Designing a minibinder for an Imperialibacter protein

A surface that mixes aromatic rings with charged and polar groups poses a problem for a binder, which must cover the greasy parts while replacing the hydrogen bonds that the polar parts made with water. The target here, a carboxypeptidase regulatory-like domain-containing protein from Imperialibacter, offered such a surface to a helical minibinder of 69 residues. All structures and effects on binding described here came from computer prediction, not laboratory measurement.

Target sequence: MQFFKILSLALALSVFGCKRPAAKQSNAVVVTGTVFETQSYCGGAAPSEDRLAQMKIPKPLAGKVIYLKSGKVNNPEAPVVAEVTADERGEFSVSLEPGFYVMVDEKRVDKASYNYMMSNFAEKTENYTAVDKACLDKWVAEANLVFEVLAEANEPLNVTFHKPCSWNSFPCVTFIGERPR

Starting binder: QKEIFEDFFKYKMKFEKKEEEYLEEGGKKGSESYKKFKNDFFENFKKEKGLKDEEFKLLLRMFNVDYEQ

This is the structural model for those sequences.
């Protein structure tokens, strides 16, 4: 009776060990980084040199959602392999297998923004030129960051997003209206 | 239809003016009253234009308007 109880315990440990992630061992490593934002000066009056210098300094961007895809160029139709949100310090952490990745935001994660530009800017409008399709095709294939994940230690990533003035919100068109103010 | 983004552009400029007034009167961007003010302002545009949810969300995206619902 005692030997069977001990043997049953050993089998339970063996079954428990066989069910461990070792049978599905991932080569994933933890990658960390920080999301930053810069912004354009949008005032009517010329800014001081000190203000311009301050506006060029990237600042941590909390709450930004970023999307990762495999590859060296962005494919808006390819699946998202990871979605991460920057914390209150602009920091993020994600587990990734070794390989090449692109990092984009909501504007390039899918085709919705591209299709919006093609549909609404096919012709010149009141405030904008017609969209340059060659430019837009290049723009949608770009990423905010292209990086490699190594099997060993990886350096922390830095990714910067730019906040433009409202009249410059659209890719591959030129503002031809009157600036506010 | 093709002019909806032109209308939204002007509306966002109007928002920015009203936001400036709100802040000058002591309002704070982190407050619940600011969130309500901003959300109500853009919901009025959605209502006035009869936009479906996905059309409205795409306009907000294209114009970089952070919108929390």
């Amino acid at each position: 009776m005692q030997f069977f109880k001990i043997l049953s315990l050993a089998l339970a440990l063996s079954v428990f060990g066989c069910k461990r992630p070792a049978a599905k061992q991932s080569n994933a490593v933890v990658v960390t980084g920080t999301v930053f934002e810069t912004q354009s000066y949008c005032g009517g009056a010329a800014p001081s040199e000190d203000r311009l210098a301050q506006m060029k300094i990237p600042k941590p961007l909390a709450g930004k959602v970023i999307y990762l895809k495999s590859g060296k160029v962005n494919n808006p139709e390819a699946p998202v392999v990871a979605e991460v949100t920057a914390d209150e310090r602009g920091e993020f952490s994600v587990s990734l297998e070794p390989g090449f990745y692109v990092m984009v935001d909501e504007k390039r994660v899918d085709k919705a923004s591209y299709n919006y530009m093609m549909s609404n800017f096919a012709e010149k409008t009141e405030n904008y030129t017609a969209v340059d399709k060659a430019c837009l095709d290049k723009w949608v294939a770009e990423a905010n960051l292209v990086f490699e994940v190594l099997a060993e230690a990886n350096e922390p990533l830095n990714v910067t997003f730019h906040k433009p003035c409202s009249w410059n919100s659209f890719p591959c068109v030129t503002f031809i209206g009157e600036r506010p103010r | 239809q093709k002019e909806i983004f032109e209308d939204f552009f002007k509306y966002k400029m109007k928002f920015e003016k009203k936001e400036e007034e709100y802040l000058e009167e002591g309002g704070k961007k982190g407050s619940e009253s600011y969130k309500k003010f901003k959300n109500d302002f853009f919901e009025n545009f959605k209502k006035e234009k009869g936009l479906k949810d996905e059309e409205f969300k795409l306009l907000l995206r294209m114009f970089n308007v952070d919108y929390e619902q």

Each trial made one or more replacements in the template, meaning the best design up to that point, and was judged against it. Replacements were always in the binder.

1. E6Q and K10H changed the first helix. Glu6 had hydrogen-bonded to target Thr125 and the backbone of Glu126 and Asn127, despite lying near the like charge of Glu126, which Lys10 only grazed. What the pair produced was weaker predicted binding. The variant could not be placed reliably on the target, so its contacts offered no explanation, and this trial alone could not separate the replacements.

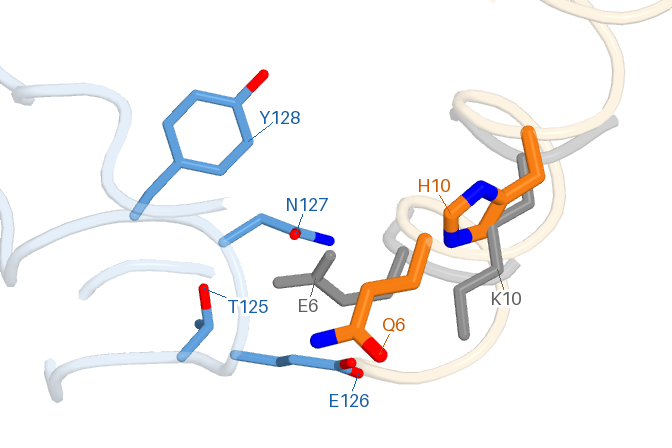
E6Q and K10H near target Thr125, Glu126, Asn127 and Tyr128, with old side chains gray, new ones orange and target residues blue. The close-ups each come from a single predicted structure, whose polar contacts are dashed; the text follows the consensus of the predictions, so the two can differ.

2. R61K exchanged one positive side chain for another in the third helix. Arg61 had formed a salt bridge with target Asp110, hydrogen-bonded to the Glu106 backbone and lain against Glu106 and Lys107. The variant's affinity was estimated to be lower than the template's. Lys61 kept only the contact with Glu106. Charge alone was apparently insufficient: arginine's longer reach and broad guanidinium group probably let it engage several partners at once.

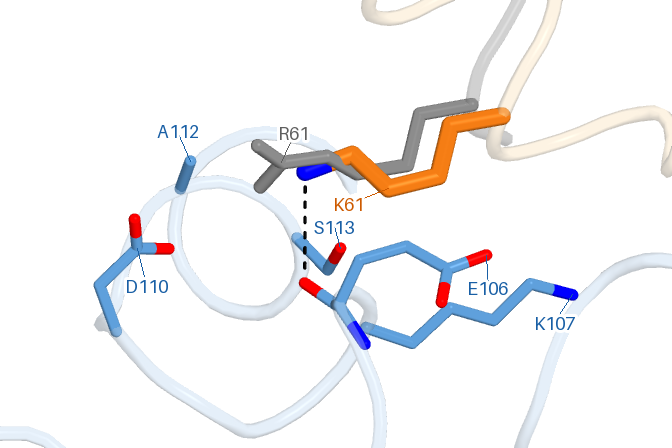
R61K near target Glu106, Lys107 and Asp110.

3. E6L and R61W put hydrophobic side chains in place of Glu6, with its hydrogen bonds around target Thr125, and Arg61, with its salt bridge to target Asp110. The verdict was that this variant was predicted to bind far worse. No dependable binding arrangement emerged. Neither leucine nor tryptophan could reproduce the original polar interactions, a plausible cause, though their shares in the loss were unknown.

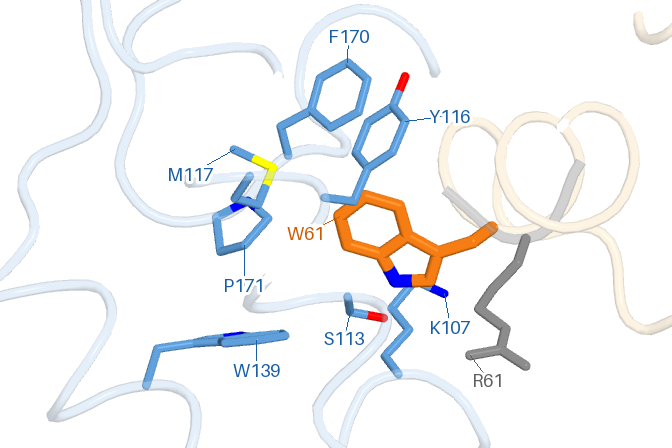
R61W with target Lys107, Ser113, Tyr116, Met117 and Phe170.

4. The binder was changed by K36E and N64R. Lys36, in the second helix, had no lasting contact with the target, while Asn64, in the loop after the third helix, hydrogen-bonded to target Lys107. A large impairment of computed binding followed. The variant's position on the target was uncertain. Arginine may have been repelled by Lys107, but the charge reversal at position 36 could also have mattered.

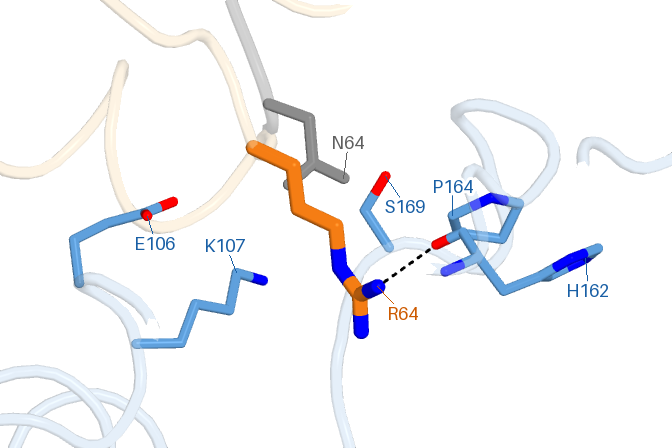
N64R near target Glu106, Lys107 and Pro164.

5. E6Q was tried alone, turning the carboxylate that hydrogen-bonded around target Thr125, Glu126 and Asn127 into a neutral amide. It produced weaker predicted binding, again without a trustworthy model of the complex. E6Q was therefore harmful even without K10H. Relieving the repulsion from Glu126 might have seemed attractive, but the carboxylate was probably worth more as a hydrogen-bond acceptor.

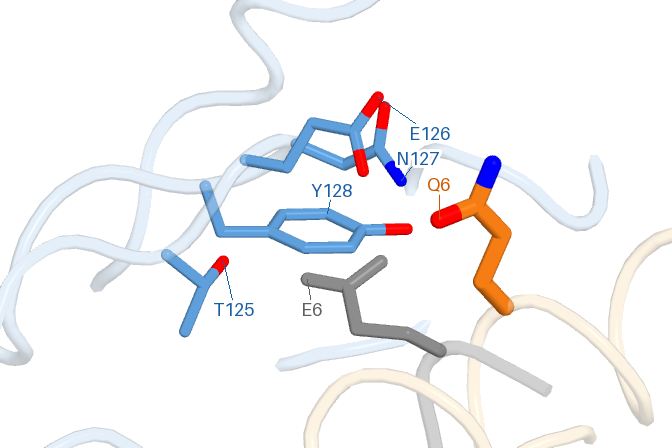
E6Q beside target Thr125, Glu126, Asn127 and Tyr128.

6. F9T shrank a first-helix residue whose ring had rested against target Ser166, Trp167 and Phe175. Affinity was estimated to be higher than the template's, and Thr9 was carried forward. Threonine still reached Ser166 and Trp167 but not Phe175. Elsewhere, binder Phe63 gained target Ser169, while binder Phe5 and Glu6 lost their contacts with Thr125. The contacts did not readily explain the gain; perhaps the ring had been too bulky for the binder to settle comfortably.

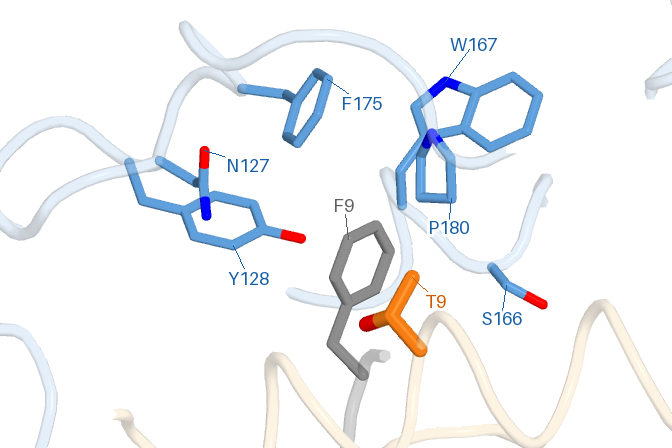
F9T with target Ser166, Trp167 and Phe175.

7. M62L and F63I altered the end of the third helix. Met62 had lain against target Ser113, Tyr116, Met117 and Phe170, with a backbone hydrogen bond to Lys107, and Phe63 had touched Ser169 and Phe170. This variant, it turned out, was predicted to bind far worse. The new side chains kept those neighbors, and Leu62 added Pro171, but the backbone bond disappeared, as did binder Lys12's bond to target Ser166. Branched side chains may have fitted this patch less well than a flexible methionine and a flat ring.

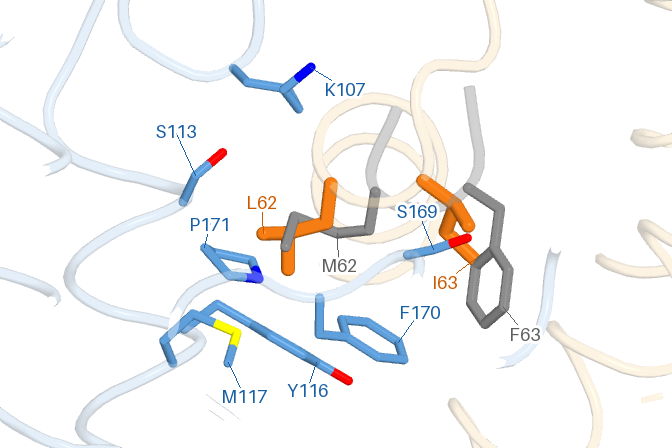
M62L and F63I among target Lys107, Tyr116, Met117, Ser169 and Phe170.

8. E6G and N64L replaced Glu6, now hydrogen-bonded to target Asn127, and Asn64, hydrogen-bonded to target Lys107. What followed for modelled binding was severe impairment. Gly6 merely brushed Asn127 and Tyr128, and Leu64 lay against Lys107 and Pro164 without the hydrogen bond. Losing polar interactions at both sites probably contributed, and glycine may also have loosened the helix.

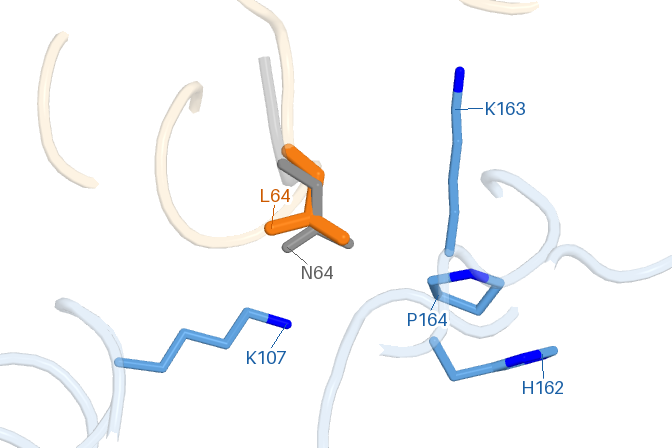
N64L beside target Lys107, Lys163 and Pro164.

9. E3R, K12L and L58I came together. Glu3 had scarcely reached target Asn120, Lys12 had hydrogen-bonded to Ser166, and Leu58, in the third helix, had sat against Ala112 and Tyr116. The combination produced weaker predicted binding. Arg3 made fuller contact with Asn120, Ile58 kept leucine's partners, and Leu12 touched Ser166 without bonding to it. Binder Thr9 also lost Ser166. A poorer fit around that serine was one possible cause, but no replacement was isolated.

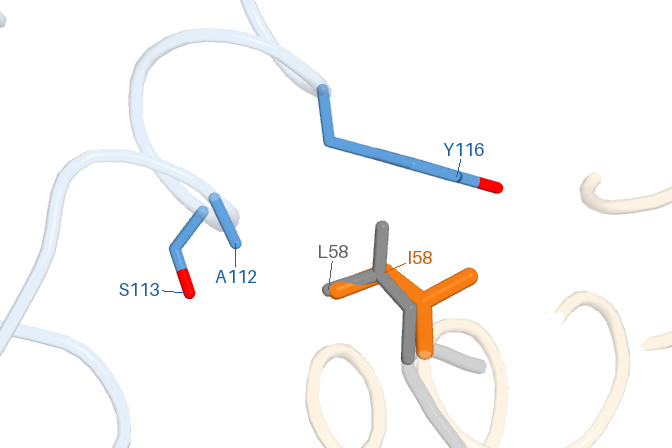
L58I with target Ala112, Ser113 and Tyr116.

10. E16S and L58S put serine in place of Glu16, a hydrogen-bond partner of target Ser166, and Leu58, which covered target Ala112 and Tyr116. Affinity was estimated to be much lower than the template's, and the model found no convincing placement. Serine may have been too short for the bond at position 16, too small and polar for the patch at position 58, or both.

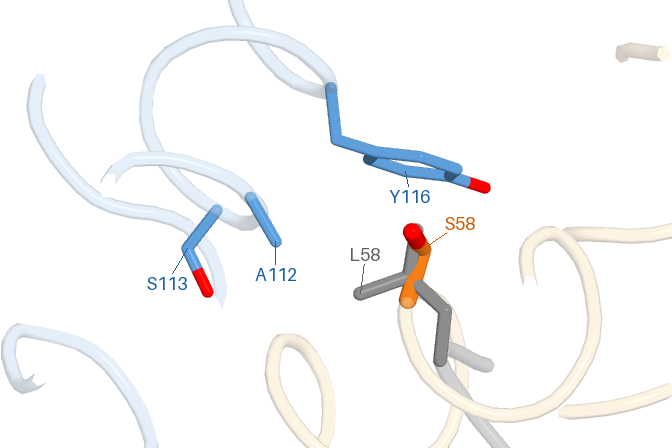
L58S near target Ala112, Ser113 and Tyr116.

11. L58Y and F63L added a ring where Leu58 met target Ala112 and Tyr116, and removed one where Phe63 met target Ser169 and Phe170. The upshot was a variant predicted to bind far worse, with no well-defined complex. Tyrosine may have crowded its site. This trial and trial 7 both removed Phe63 and fared badly, which suggested, without proving, that its ring mattered.

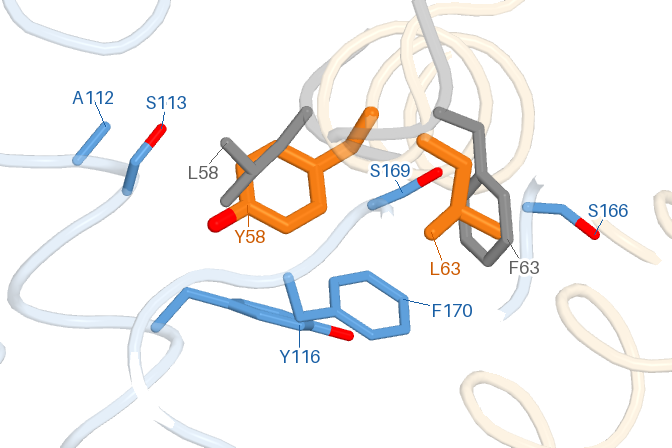
L58Y and F63L with target Ala112, Tyr116, Ser169 and Phe170.

12. The binder was changed by T9V and R61D. Thr9 had touched target Ser166 and Trp167, and Arg61 had engaged Glu106, Lys107 and Asp110. Computed binding suffered a large impairment. Val9 kept threonine's contacts, but Asp61 lost the salt bridge and brought negative charge close to Glu106. Neighboring binder Met62 lost its hold on target Lys107 and Tyr116. The charge reversal was the likelier cause, since even lysine had fallen short here.

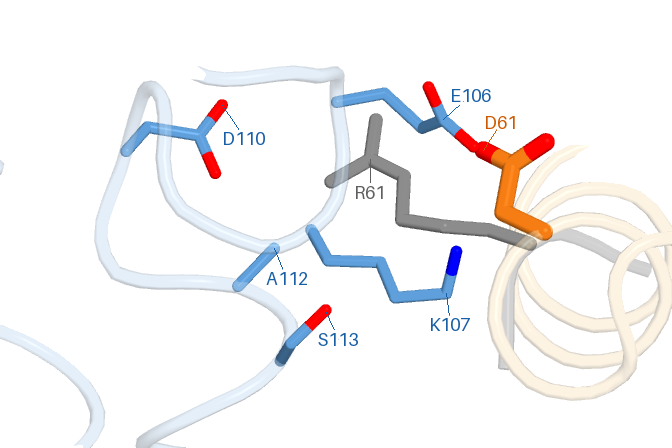
R61D near target Glu106, Lys107 and Asp110.

13. E3Y, F5Y and K17M all fell in the first helix. Glu3 had grazed target Asn120, Phe5 had nestled among Phe121, Tyr128 and Phe170, and Lys17 had hydrogen-bonded to the Arg181 backbone. Together they produced essentially unaltered predicted binding, and the template stayed. Tyr5 kept the aromatic partners and Tyr3 reached Thr125, while Met17 made no lasting contact and binder Lys12 and Glu16 lost their bonds to target Ser166. Gains and losses may have cancelled.

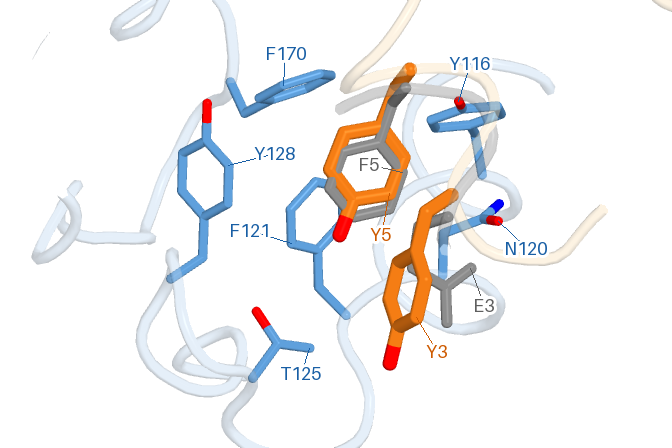
F5Y and E3Y with target Asn120, Phe121, Thr125, Tyr128 and Phe170.

14. F5Q and R61E replaced Phe5, in the aromatic cluster of target Phe121, Tyr128 and Phe170, and Arg61, the salt-bridge partner of target Asp110. Affinity was estimated to be far below the template's, and no reliable complex was obtained. A polar amide among rings and a carboxylate facing acidic residues were both plausible liabilities, and either might have sufficed.

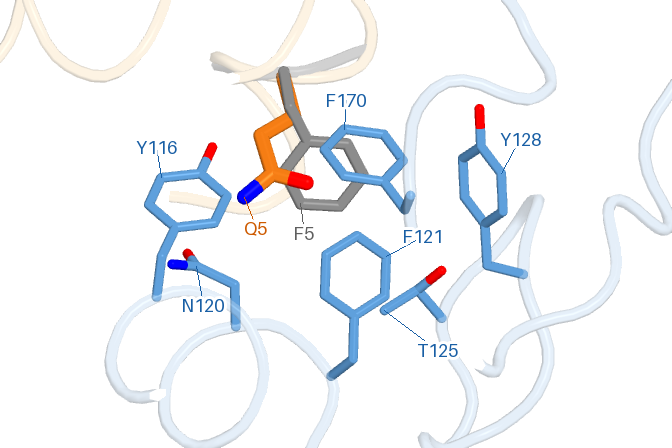
F5Q, with the variant laid onto the earlier design's pose, near target Phe121, Tyr128 and Phe170.

15. T9L, E16D and L23Y ran along the first helix. Thr9 had touched target Ser166 and Trp167, Glu16 had hydrogen-bonded to Ser166, and Leu23 had no persistent partner. This variant was predicted to bind better, and all three replacements entered the template. Leu9 added target Tyr128 to threonine's contacts, Asp16 kept the Ser166 bond, and Tyr23 made no steady contact. Binder Phe5 and Glu6 regained target Thr125. Leucine may have filled the space without phenylalanine's rigid bulk, although the credit could not be divided.

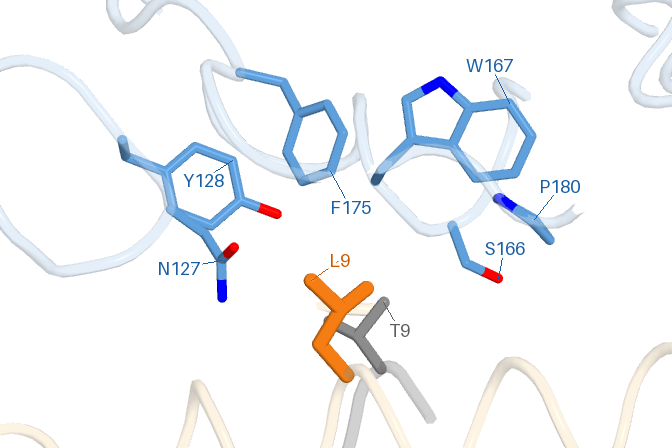
T9L among target Tyr128, Ser166 and Trp167.

16. The binder was changed by K12A and Y67L. Lys12 had hydrogen-bonded to target Ser166, whereas Tyr67, in the terminal loop, had no regular contact. What followed was enhancement of predicted binding, and both replacements were kept. Ala12 bonded to Ser166 through its backbone, and Leu67 stayed clear of the target. Binder Asp16 gained target Cys42 and a bond to the Ser166 backbone, and Leu9 gained Asn127, though contacts with Thr125 were lost. Alanine may have allowed a closer approach than lysine or leucine, but Y67L could also have contributed.

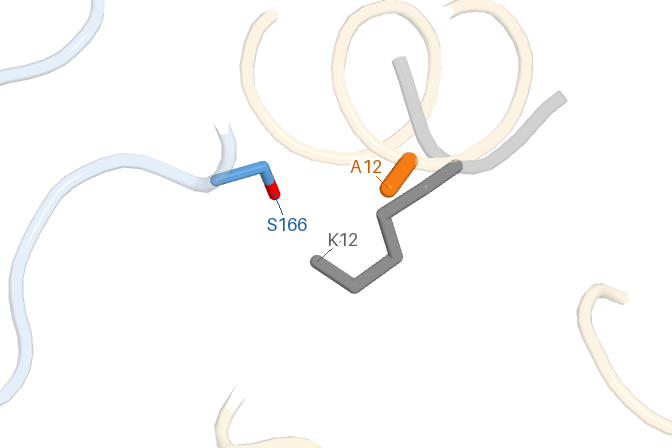
K12A beside target Ser166.

17. F5L replaced the ring that now lay among target Tyr116, Phe121, Tyr128 and Phe170. It produced about the same predicted binding, so the template kept Phe5. Leu5 retained Tyr116 and Phe121 but lost Tyr128 and Phe170, and binder Gln69 lost target Leu61. Hydrophobic bulk apparently sufficed here, even with less of the cluster covered.

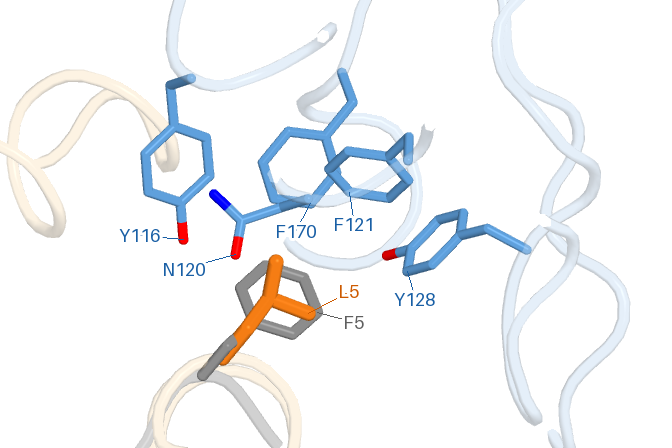
F5L with target Tyr116, Phe121, Tyr128 and Phe170.

The best design overall came from trial 16 and differed from the start by F9L, K12A, E16D, L23Y and Y67L. It was predicted to bind far better than the starting binder, with a confidently modelled interface.

Final binder: QKEIFEDFLKYAMKFDKKEEEYYEEGGKKGSESYKKFKNDFFENFKKEKGLKDEEFKLLLRMFNVDLEQ

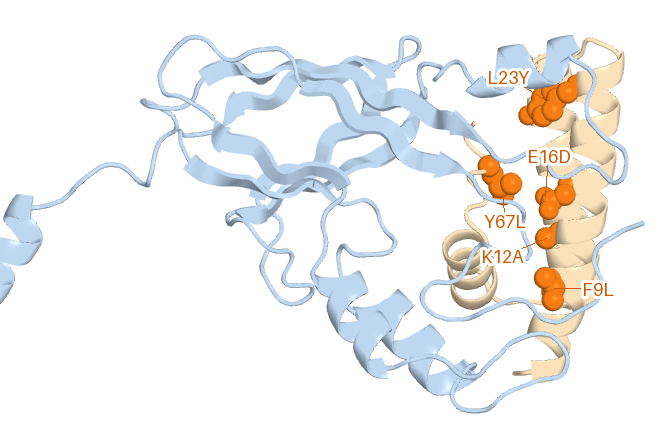
The final complex, with the target pale blue, the binder pale orange and the side chains that differ from the start as orange spheres.

Along the binder's first helix, the predictions favored a sizeable hydrophobic residue at position 5, facing target Tyr116 and Phe121, and glutamate at position 6, bonding to Asn127. Position 9, beside target Trp167, appeared to suit something smaller than phenylalanine. Around target Ser166, the best design combined a small residue at position 12 with an acidic hydrogen-bond acceptor at 16. In its model, binder Glu20, Tyr23 and Glu24 also met target Arg51, though their individual value was not tested.

At the other end, the predictions favored arginine at binder position 61, facing target Glu106 and Asp110. On evidence from combined replacements only, they also favored keeping Leu58, Met62 and Phe63 against the target's Tyr116, Met117 and Phe170 patch, and Asn64 bonded to target Lys107. The changes to avoid were neutralizing Glu6, shortening or reversing the charged side chain at 61 and, less certainly, reshaping the third helix's hydrophobic residues or trading polar partners for greasy ones.